How does a binder grip a surface that offers mostly small nonpolar side chains, bordered by aromatic rings and an arginine? It has to bury the oily parts without stranding the polar groups beside them. That is the problem set by this site on a CoA-binding protein from a Crocinitomicaceae bacterium, and the binder is a nanobody, numbered sequentially along its chain. Every structure here is a model, and every gain, loss or tie is calculated, not measured.

Target sequence: MNLAKKNTVLVLGASPNFNRYSYRAVTELNQQNYDVTAVGRRNGDINGIKIHQTIPTAQYDIITVYLNVQNQRLYEQKLIQLKPKRIILNPGAENPSFEKLAHKNGIEVIVACSLVMLSLRNFELKL

Starting nanobody: QVQLQESGGGLVQPGGSLRLSCAASGTTISEELMGWYRQAPGKERELVASIASGGFTEYAESVEGRFTISRDNVKNTLYLQMNSLKPEDTAMYYCRDWMSQSWGQGTQVTVSS

A model of the two together, with the target as the first chain:
Amino acid sequence: MNLAKKNTVLVLGASPNFNRYSYRAVTELNQQNYDVTAVGRRNGDINGIKIHQTIPTAQYDIITVYLNVQNQRLYEQKLIQLKPKRIILNPGAENPSFEKLAHKNGIEVIVACSLVMLSLRNFELKL
Amino acid sequence: QVQLQESGGGLVQPGGSLRLSCAASGTTISEELMGWYRQAPGKERELVASIASGGFTEYAESVEGRFTISRDNVKNTLYLQMNSLKPEDTAMYYCRDWMSQSWGQGTQVTVSS
Repeated sequence: MNLAKKNTVLVLGASPNFNRYSYRAVTELNQQNYDVTAVGRRNGDINGIKIHQTIPTAQYDIITVYLNVQNQRLYEQKLIQLKPKRIILNPGAENPSFEKLAHKNGIEVIVACSLVMLSLRNFELKL
Repeated sequence: QVQLQESGGGLVQPGGSLRLSCAASGTTISEELMGWYRQAPGKERELVASIASGGFTEYAESVEGRFTISRDNVKNTLYLQMNSLKPEDTAMYYCRDWMSQSWGQGTQVTVSS
């Protein structure tokens, strides 16, 4: 049953702390009717969305990253294997070597603030 | 309690420039996602520019290349430098702190010949 055509979004680096931008991103994505999966180090939920500690097996159209470079290393191969249409590295998550690797594998990587993109209503632009 | 006070608006001719300021208290601008919005008569409030804690900036397509967002961390003040102003830039301009969801009272910019 295909009720909607909204993209599936993985928030990598989600936090149950409402004072974190990743918390706000999960909340805003849910409010805009995206199919949101939250993955982070700590258990919890964000307004009813469970935070997983490992990436569930699924197809993700967009992955938005709230991890610094050191913490991204644990996920880089998995992110390539998932082959999303777009990876967003939020400010503070810039990773030039991964950007090159993902590009070589046909994955678009951009540096942008997901909350700003959601505010501009261009989160899915040219996807 | 976060408080934001905009200033620097005024009347200017097309092609002119203005610099808006947003003095902040109760928040540290360098640590937060901050932005400028505007609202023209009869239109919805729209995001114009943002600056993240690390200095990464983003702009609405309509102002890119003409407007520059910046901040002074010592004065805890956010700025919007507006160059090559057009009549369609006429609006009330507001600064915003995303985390506290705070808004200022706004400063009017009017561009007319």

The site takes in the target's helical residues Y21, R24, L115, V116, S119 and L120, its strand residues V111 and A112, and loop residues including N19, P91 and C113. Each step mutates the current lead, initially the starting nanobody, and is compared with it.

Does L33→T/E58→Y/Q101→I raise, lower or preserve binding to the target?

Prediction: It lowers it sharply. In the lead, L33 of CDR1 rests against the target's Y21, C113 and V116, while E58 of CDR2 hydrogen-bonds to the C113 backbone and Q101 of CDR3 grazes R24. The variant has no reliable modelled position, and no single mutation can be blamed.

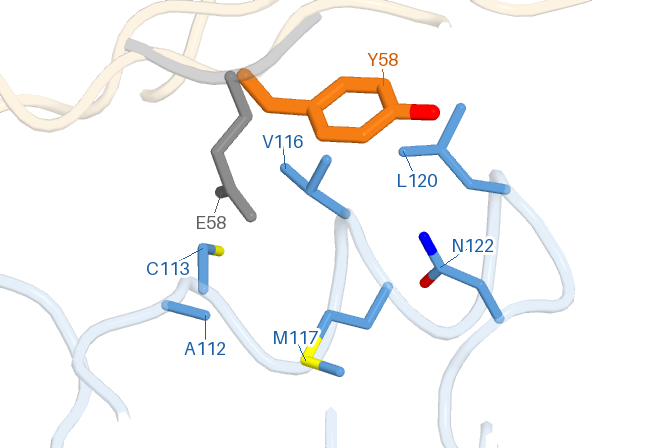
E58→Y, overlaid on the lead's pose near target A112, C113 and V116, with the old side chain gray, the new one orange and target residues blue. The close-ups each come from a single predicted structure, whose polar contacts are dashed; the description keeps to bonds found in a majority of the models.

If M99→Y goes into the binder, is the complex more or less stable?

Prediction: Much less stable. M99 of CDR3 lies against the target's N19 and Y21, and its backbone hydrogen-bonds to R24. Tyrosine replaces a flexible chain with a rigid, hydroxyl-tipped ring, but the variant cannot be placed with confidence, so the cause stays open.

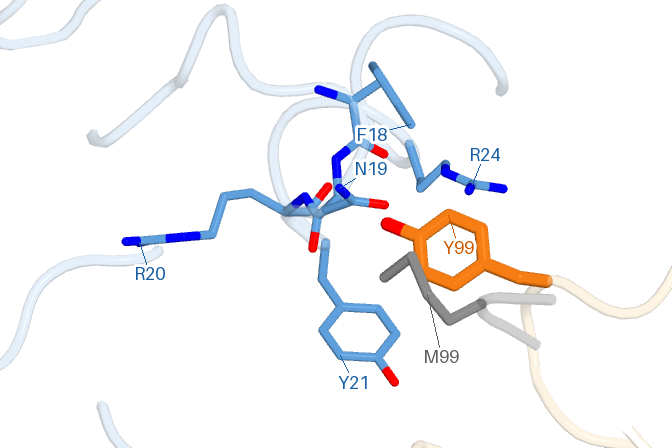
M99→Y, overlaid on the lead's pose near target N19, Y21 and R24.

Does A52→H disrupt the binder's association with the target?

Prediction: No, it promotes association. Alanine at this CDR2 position reaches only the target's P91, whereas histidine also meets Y21 and C113. Its flat ring probably fills space that a methyl group leaves empty, outweighing the loss of binder E58's contact with target A112. This variant becomes the current lead.

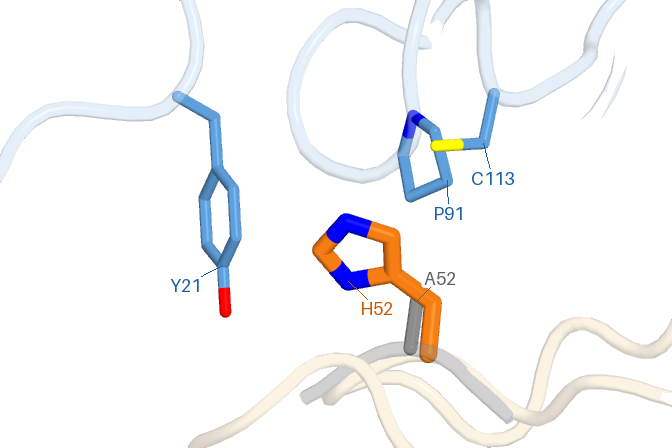
A52→H beside target Y21, P91 and C113.

Is F56→M a neutral change as far as binding goes?

Prediction: No, it's detrimental. F56 of CDR2 covers the target's P91, V111 and A112. Methionine keeps these and adds C113, but the binder's H52 loses touch with target Y21. A flexible chain may cover this patch, and support its neighbor, less well than a flat ring.

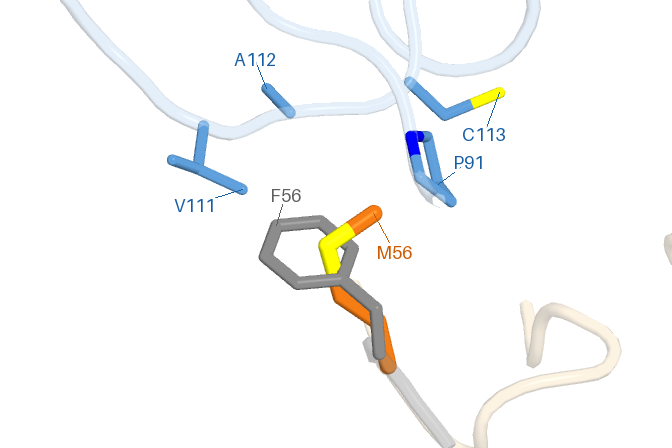
F56→M beside target P91, V111, A112 and C113.

Does L33→P damage binding to the target?

Prediction: It does, badly, and no dependable pose emerges. Besides its nonpolar contacts, L33 makes a backbone hydrogen bond to the target's Y21. Proline has no backbone NH, restricts the loop and reaches less far than leucine, any of which could be responsible.

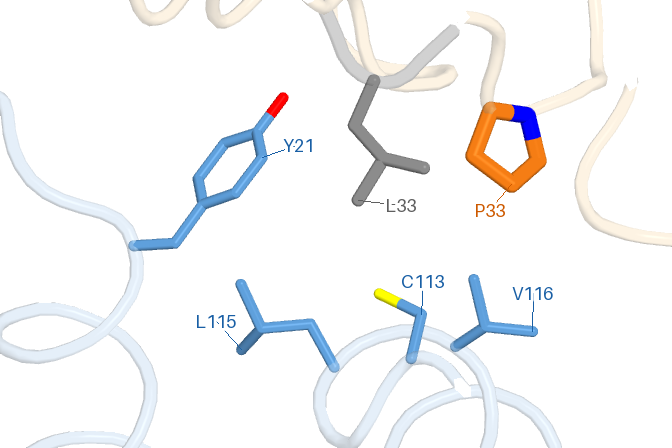
L33→P beside target Y21, C113, L115 and V116.

Does H52→T raise, lower or preserve binding?

Prediction: It lowers it greatly. The ring that spans the target's Y21, P91 and C113 is gone, and the binder's placement becomes uncertain. Shortness alone cannot explain this, since alanine allows a pose. Threonine's branching or its hydroxyl may also fit poorly.

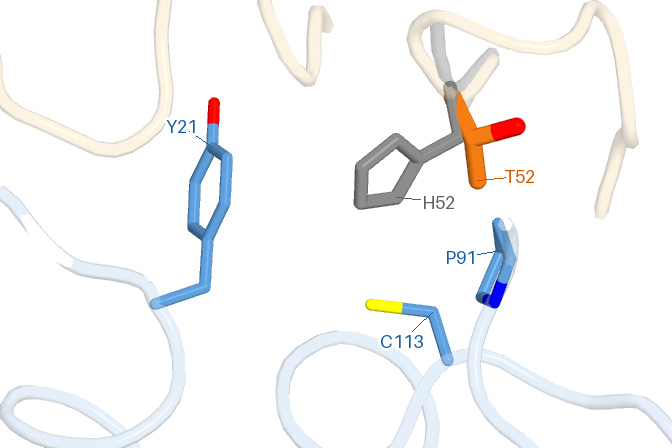
H52→T, overlaid on the lead's pose near target Y21, P91 and C113.

With E58→M/W98→F/M99→L in the binder, is the complex more or less stable?

Prediction: More stable. M58 gives up glutamate's hydrogen bond to the target's C113 backbone and lies across A112, C113 and V116, which plausibly spares the cost of burying a charge. In CDR3, F98 only skims target S119 and L99 keeps methionine's contacts with N19, R20 and Y21, while both positions lose backbone hydrogen bonds to R24. The credit belongs to the set, and all three mutations enter the current lead.

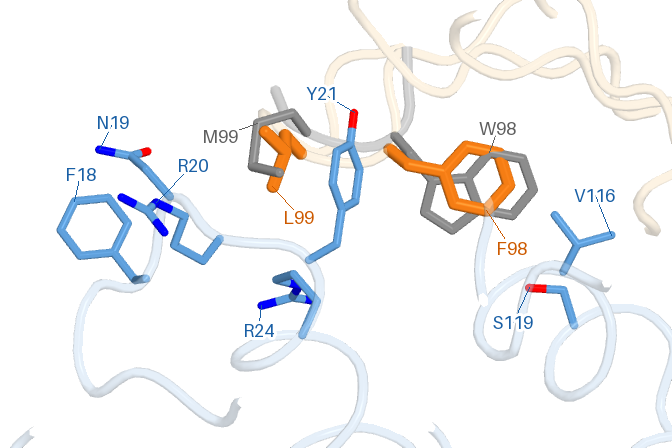
M99→L and W98→F near target N19, R20, Y21, R24 and S119.

Does L33→F/F56→Y/Y59→S disrupt association with the target?

Prediction: Yes, severely, leaving no trustworthy pose. L33 is fitted among the target's Y21, C113, L115 and V116, where a ring may be too bulky. The variant also adds a hydroxyl at binder position 56 and removes Y59, a CDR2 residue at the fringe of target L120, so the cause is unresolved.

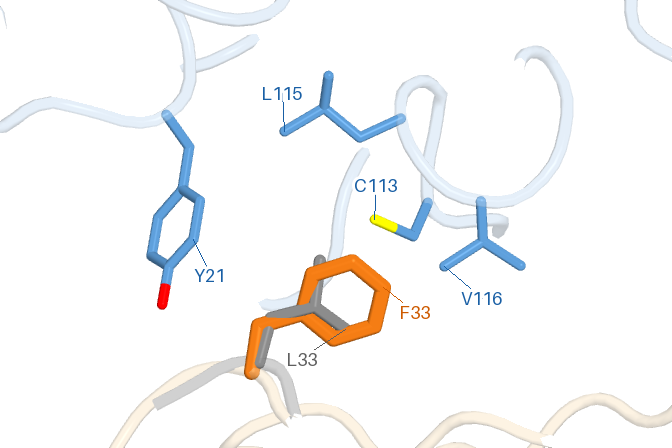
L33→F, overlaid on the lead's pose near target Y21, C113, L115 and V116.

Is L33→W/F98→Y/L99→F neutral for binding?

Prediction: No, it's highly detrimental. All three side chains grow, and the model finds no convincing arrangement. Tryptophan in L33's place between the target's Y21 and V116 is a reasonable suspect, though the CDR3 mutations may contribute.

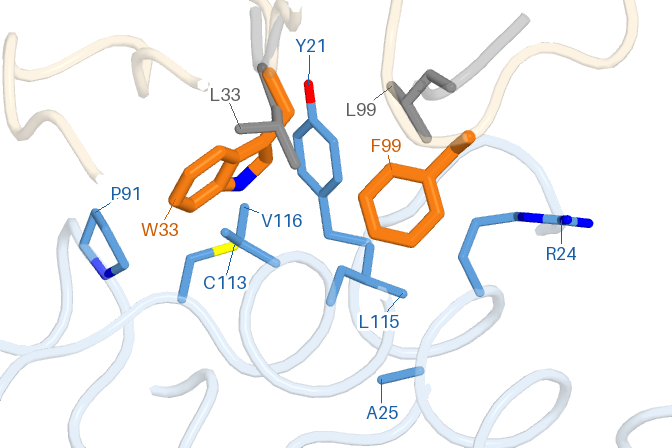
L33→W and L99→F, overlaid on the lead's pose near target Y21, R24, L115 and V116.

Does L33→K/F56→Q/L99→R damage binding?

Prediction: It does; binding suffers heavily. Three nonpolar side chains that touch the target become polar or charged, and no firm pose remains. Lysine would be costly to bury against the target's V116, and arginine could be repelled by its R20 and R24, but these effects cannot be separated.

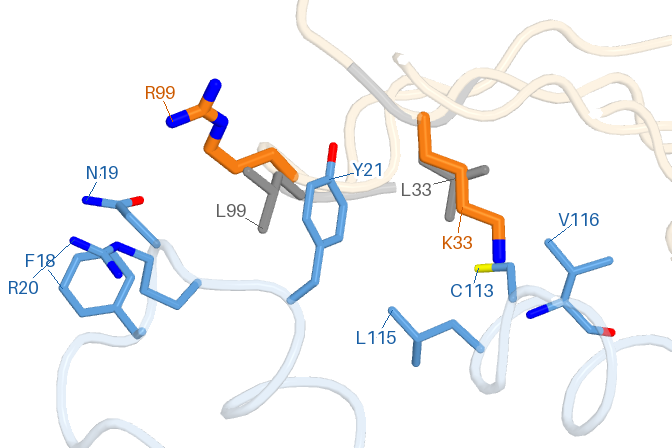
L33→K and L99→R, overlaid on the lead's pose near target R20, Y21 and V116.

Does H52→S/M58→E/L99→M raise, lower or preserve binding?

Prediction: It lowers it steeply. S52 keeps only the target's P91, and E58 only V116, so neither lies against C113 any longer. M99 trades target R20 for R24, and the binder's framework L47 leaves V116 as F98 reaches it. Thinner coverage around C113 is a likely cause, although the mutations act together.

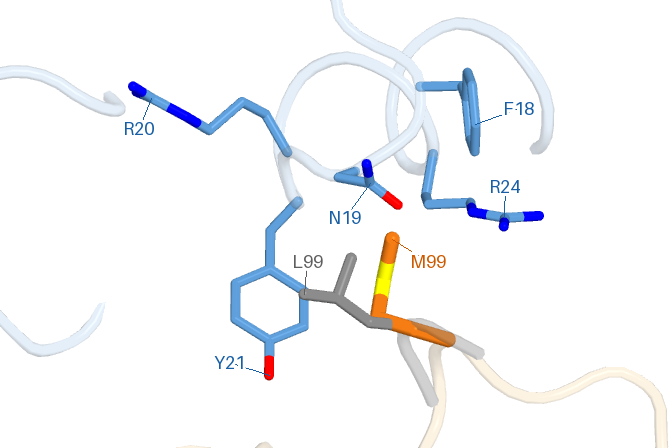
L99→M beside target N19, R20, Y21 and R24.

If E32→W/F56→E/Y59→M goes in, is the complex more or less stable?

Prediction: Far less stable, with no credible pose. Tryptophan removes the carboxylate with which E32 of CDR1 hydrogen-bonds to the target's Y21, and glutamate brings a charge to the nonpolar patch under F56. Either could hurt, and the share due to the more peripheral position 59 is unknown.

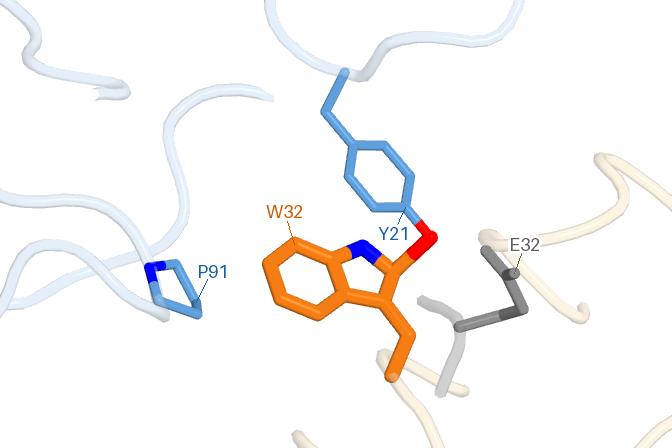
E32→W near target Y21 and P91.

Does F98→L disrupt association with the target?

Prediction: No, association is essentially unaffected. Phenylalanine only skims the target's S119, and leucine brushes V116 and S119, so little seems to depend on the ring. Elsewhere, L99 gains target R24, while E32 loses its hydrogen bond to Y21, L33 leaves C113 and L47 leaves V116. The lead keeps F98.

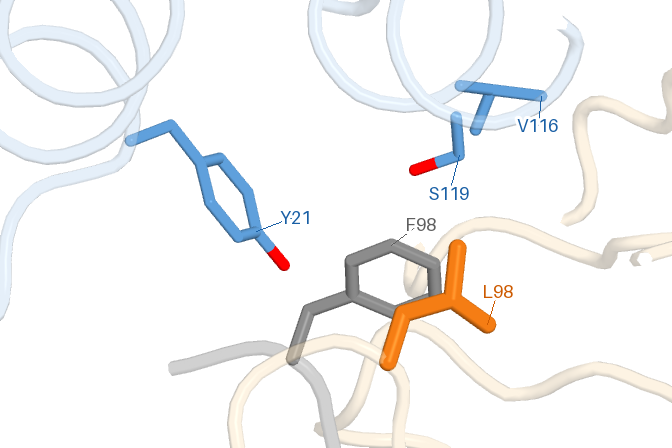
F98→L near target Y21, V116 and S119.

Is H52→A/F56→M/L99→M a neutral change?

Prediction: No, it's strongly detrimental, and the binder has no well-defined placement. Both CDR2 rings that meet the target's P91 disappear. Alanine at 52 and methionine at 56 have each fared worse than the ring in single comparisons, which fits this result, while the part played by M99 is unclear.

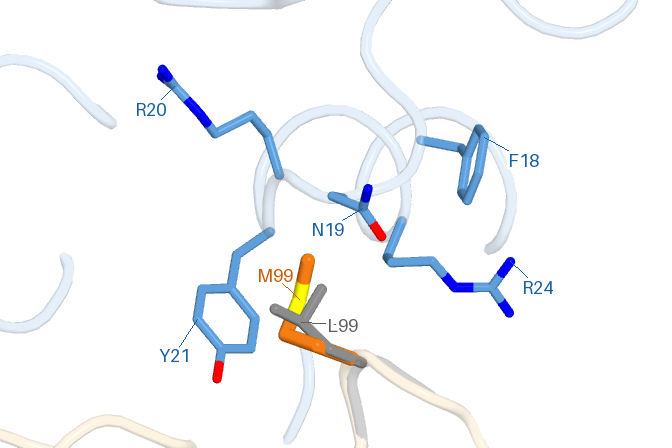
L99→M, overlaid on the lead's pose near target N19, R20, Y21 and R24.

Does E32→R/F56→L/L99→I damage binding?

Prediction: It does; binding suffers. R32 loses the hydrogen bond to the target's Y21, and L56 no longer reaches V111. I99 exchanges target N19 and R20 for R24, including a backbone hydrogen bond. F98 picks up target L115, but L33 leaves C113 and L47 leaves V116 and S119, suggesting a looser fit overall.

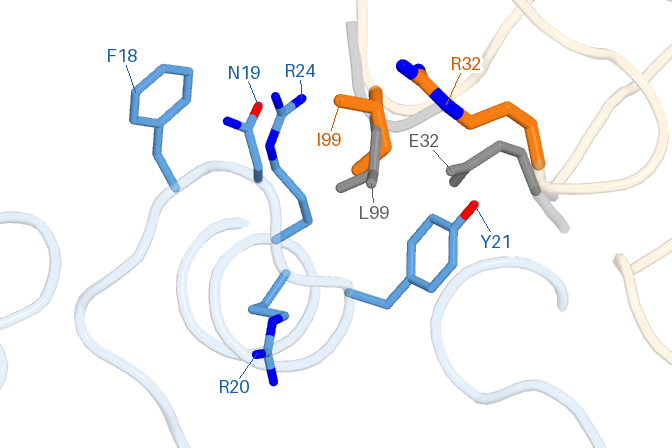
L99→I and E32→R near target N19, R20, Y21 and R24.

Does S100→D raise, lower or preserve binding?

Prediction: It raises it. Neither serine nor aspartate at this CDR3 position makes lasting contact with the target, so any explanation is indirect. The binder's F98 gains target V116 and L99 gains R24, while L33 loses C113. Aspartate may shape the loop or attract the target's arginines from a distance. D100 joins the current lead.

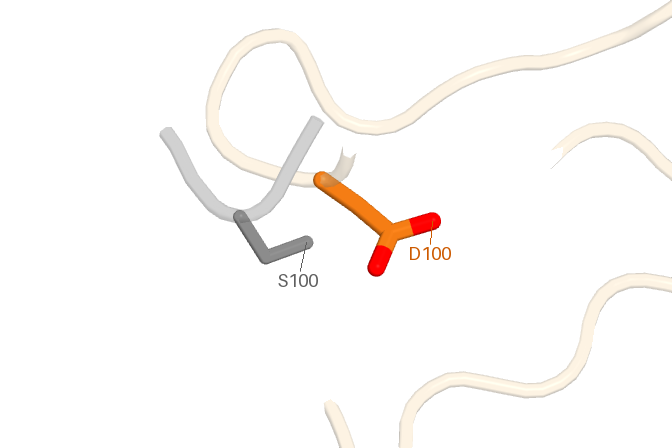
S100→D, with no target residue near enough to be drawn.

With F56→W in the binder, is the complex more or less stable?

Prediction: Much less stable, and the pose is no longer reliable. Tryptophan is aromatic too, but its larger ring system may not fit where phenylalanine meets the target's P91, V111 and A112. With methionine also falling short, shape appears to matter as well as nonpolar character.

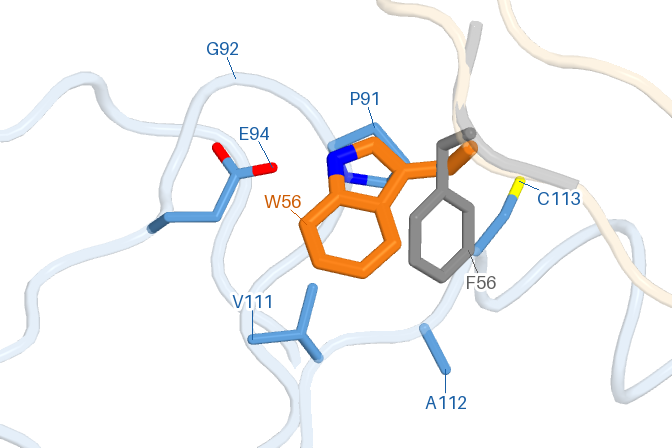
F56→W, overlaid on the lead's pose near target P91, V111 and A112.

Does L99→F disrupt association with the target?

Prediction: No, association is about the same. Leucine lies against the target's Y21 and R24, with a backbone hydrogen bond to R24, whereas phenylalanine lies against R24 and L115. Binder E32 and L33 lose their hydrogen bonds to Y21, but S53 forms one; L33 gains target L115 and L47 loses S119. These exchanges seem to balance, so ring size alone is unlikely to explain the earlier tyrosine result, which came in a different background. The lead keeps L99.

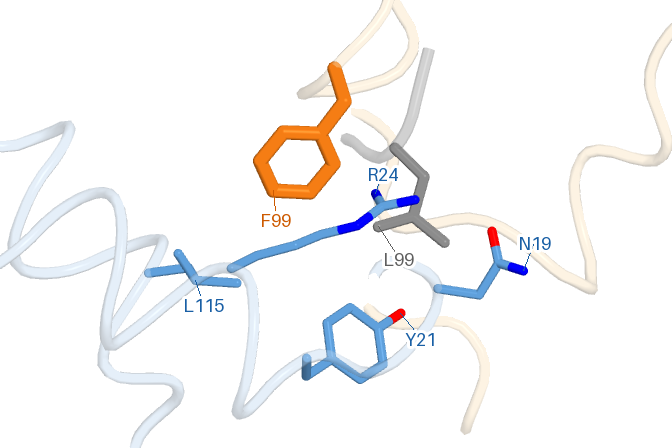
L99→F beside target N19, Y21, R24 and L115.

Is Y59→R neutral as far as binding goes?

Prediction: No, it's detrimental. Both side chains make only glancing contact with the target's L120, so the contacts do not explain the loss. The added positive charge or a disturbance within the nanobody might be responsible.

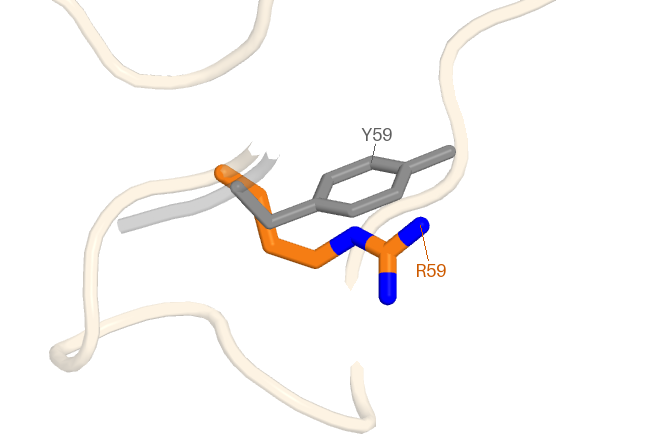
Y59→R, with no target residue close enough to be shown.

The best design overall carries A52→H/E58→M/W98→F/M99→L/S100→D. It is predicted to bind far better than the starting nanobody, with a confidently modelled interface.

Final nanobody: QVQLQESGGGLVQPGGSLRLSCAASGTTISEELMGWYRQAPGKERELVASIHSGGFTMYAESVEGRFTISRDNVKNTLYLQMNSLKPEDTAMYYCRDFLDQSWGQGTQVTVSS

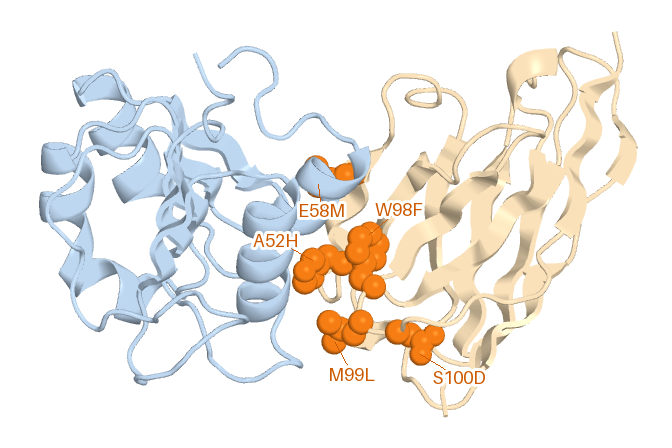
The whole final complex, with the target pale blue, the binder pale orange and the side chains that differ from the start as orange spheres.

For this target, the predictions favor close-fitting, mostly nonpolar cover from P91 across V111, A112 and C113 to V116. On the binder, that means histidine at 52 to bridge to the target's Y21, and phenylalanine at 56 in preference to methionine or tryptophan. Methionine at 58 suits the same patch, although its gain comes only as part of a set. Binder L47 and S50 add to the cover over target V116, but are never varied.

Around the target's Y21, the predictions favor keeping leucine at binder position 33, supported by a hydrogen bond from E32. Every variant that replaces L33 fares much worse, though only proline is tried alone. CDR3 is more forgiving: leucine or phenylalanine serves at either 98 or 99, and aspartate at 100 helps without steady contact. The substitutions to avoid are proline at 33, threonine at 52, arginine at 59 and, at least in the starting background, tyrosine at 99. Combinations that put bulk or charge at 33, or polar groups at 56, are also disfavored.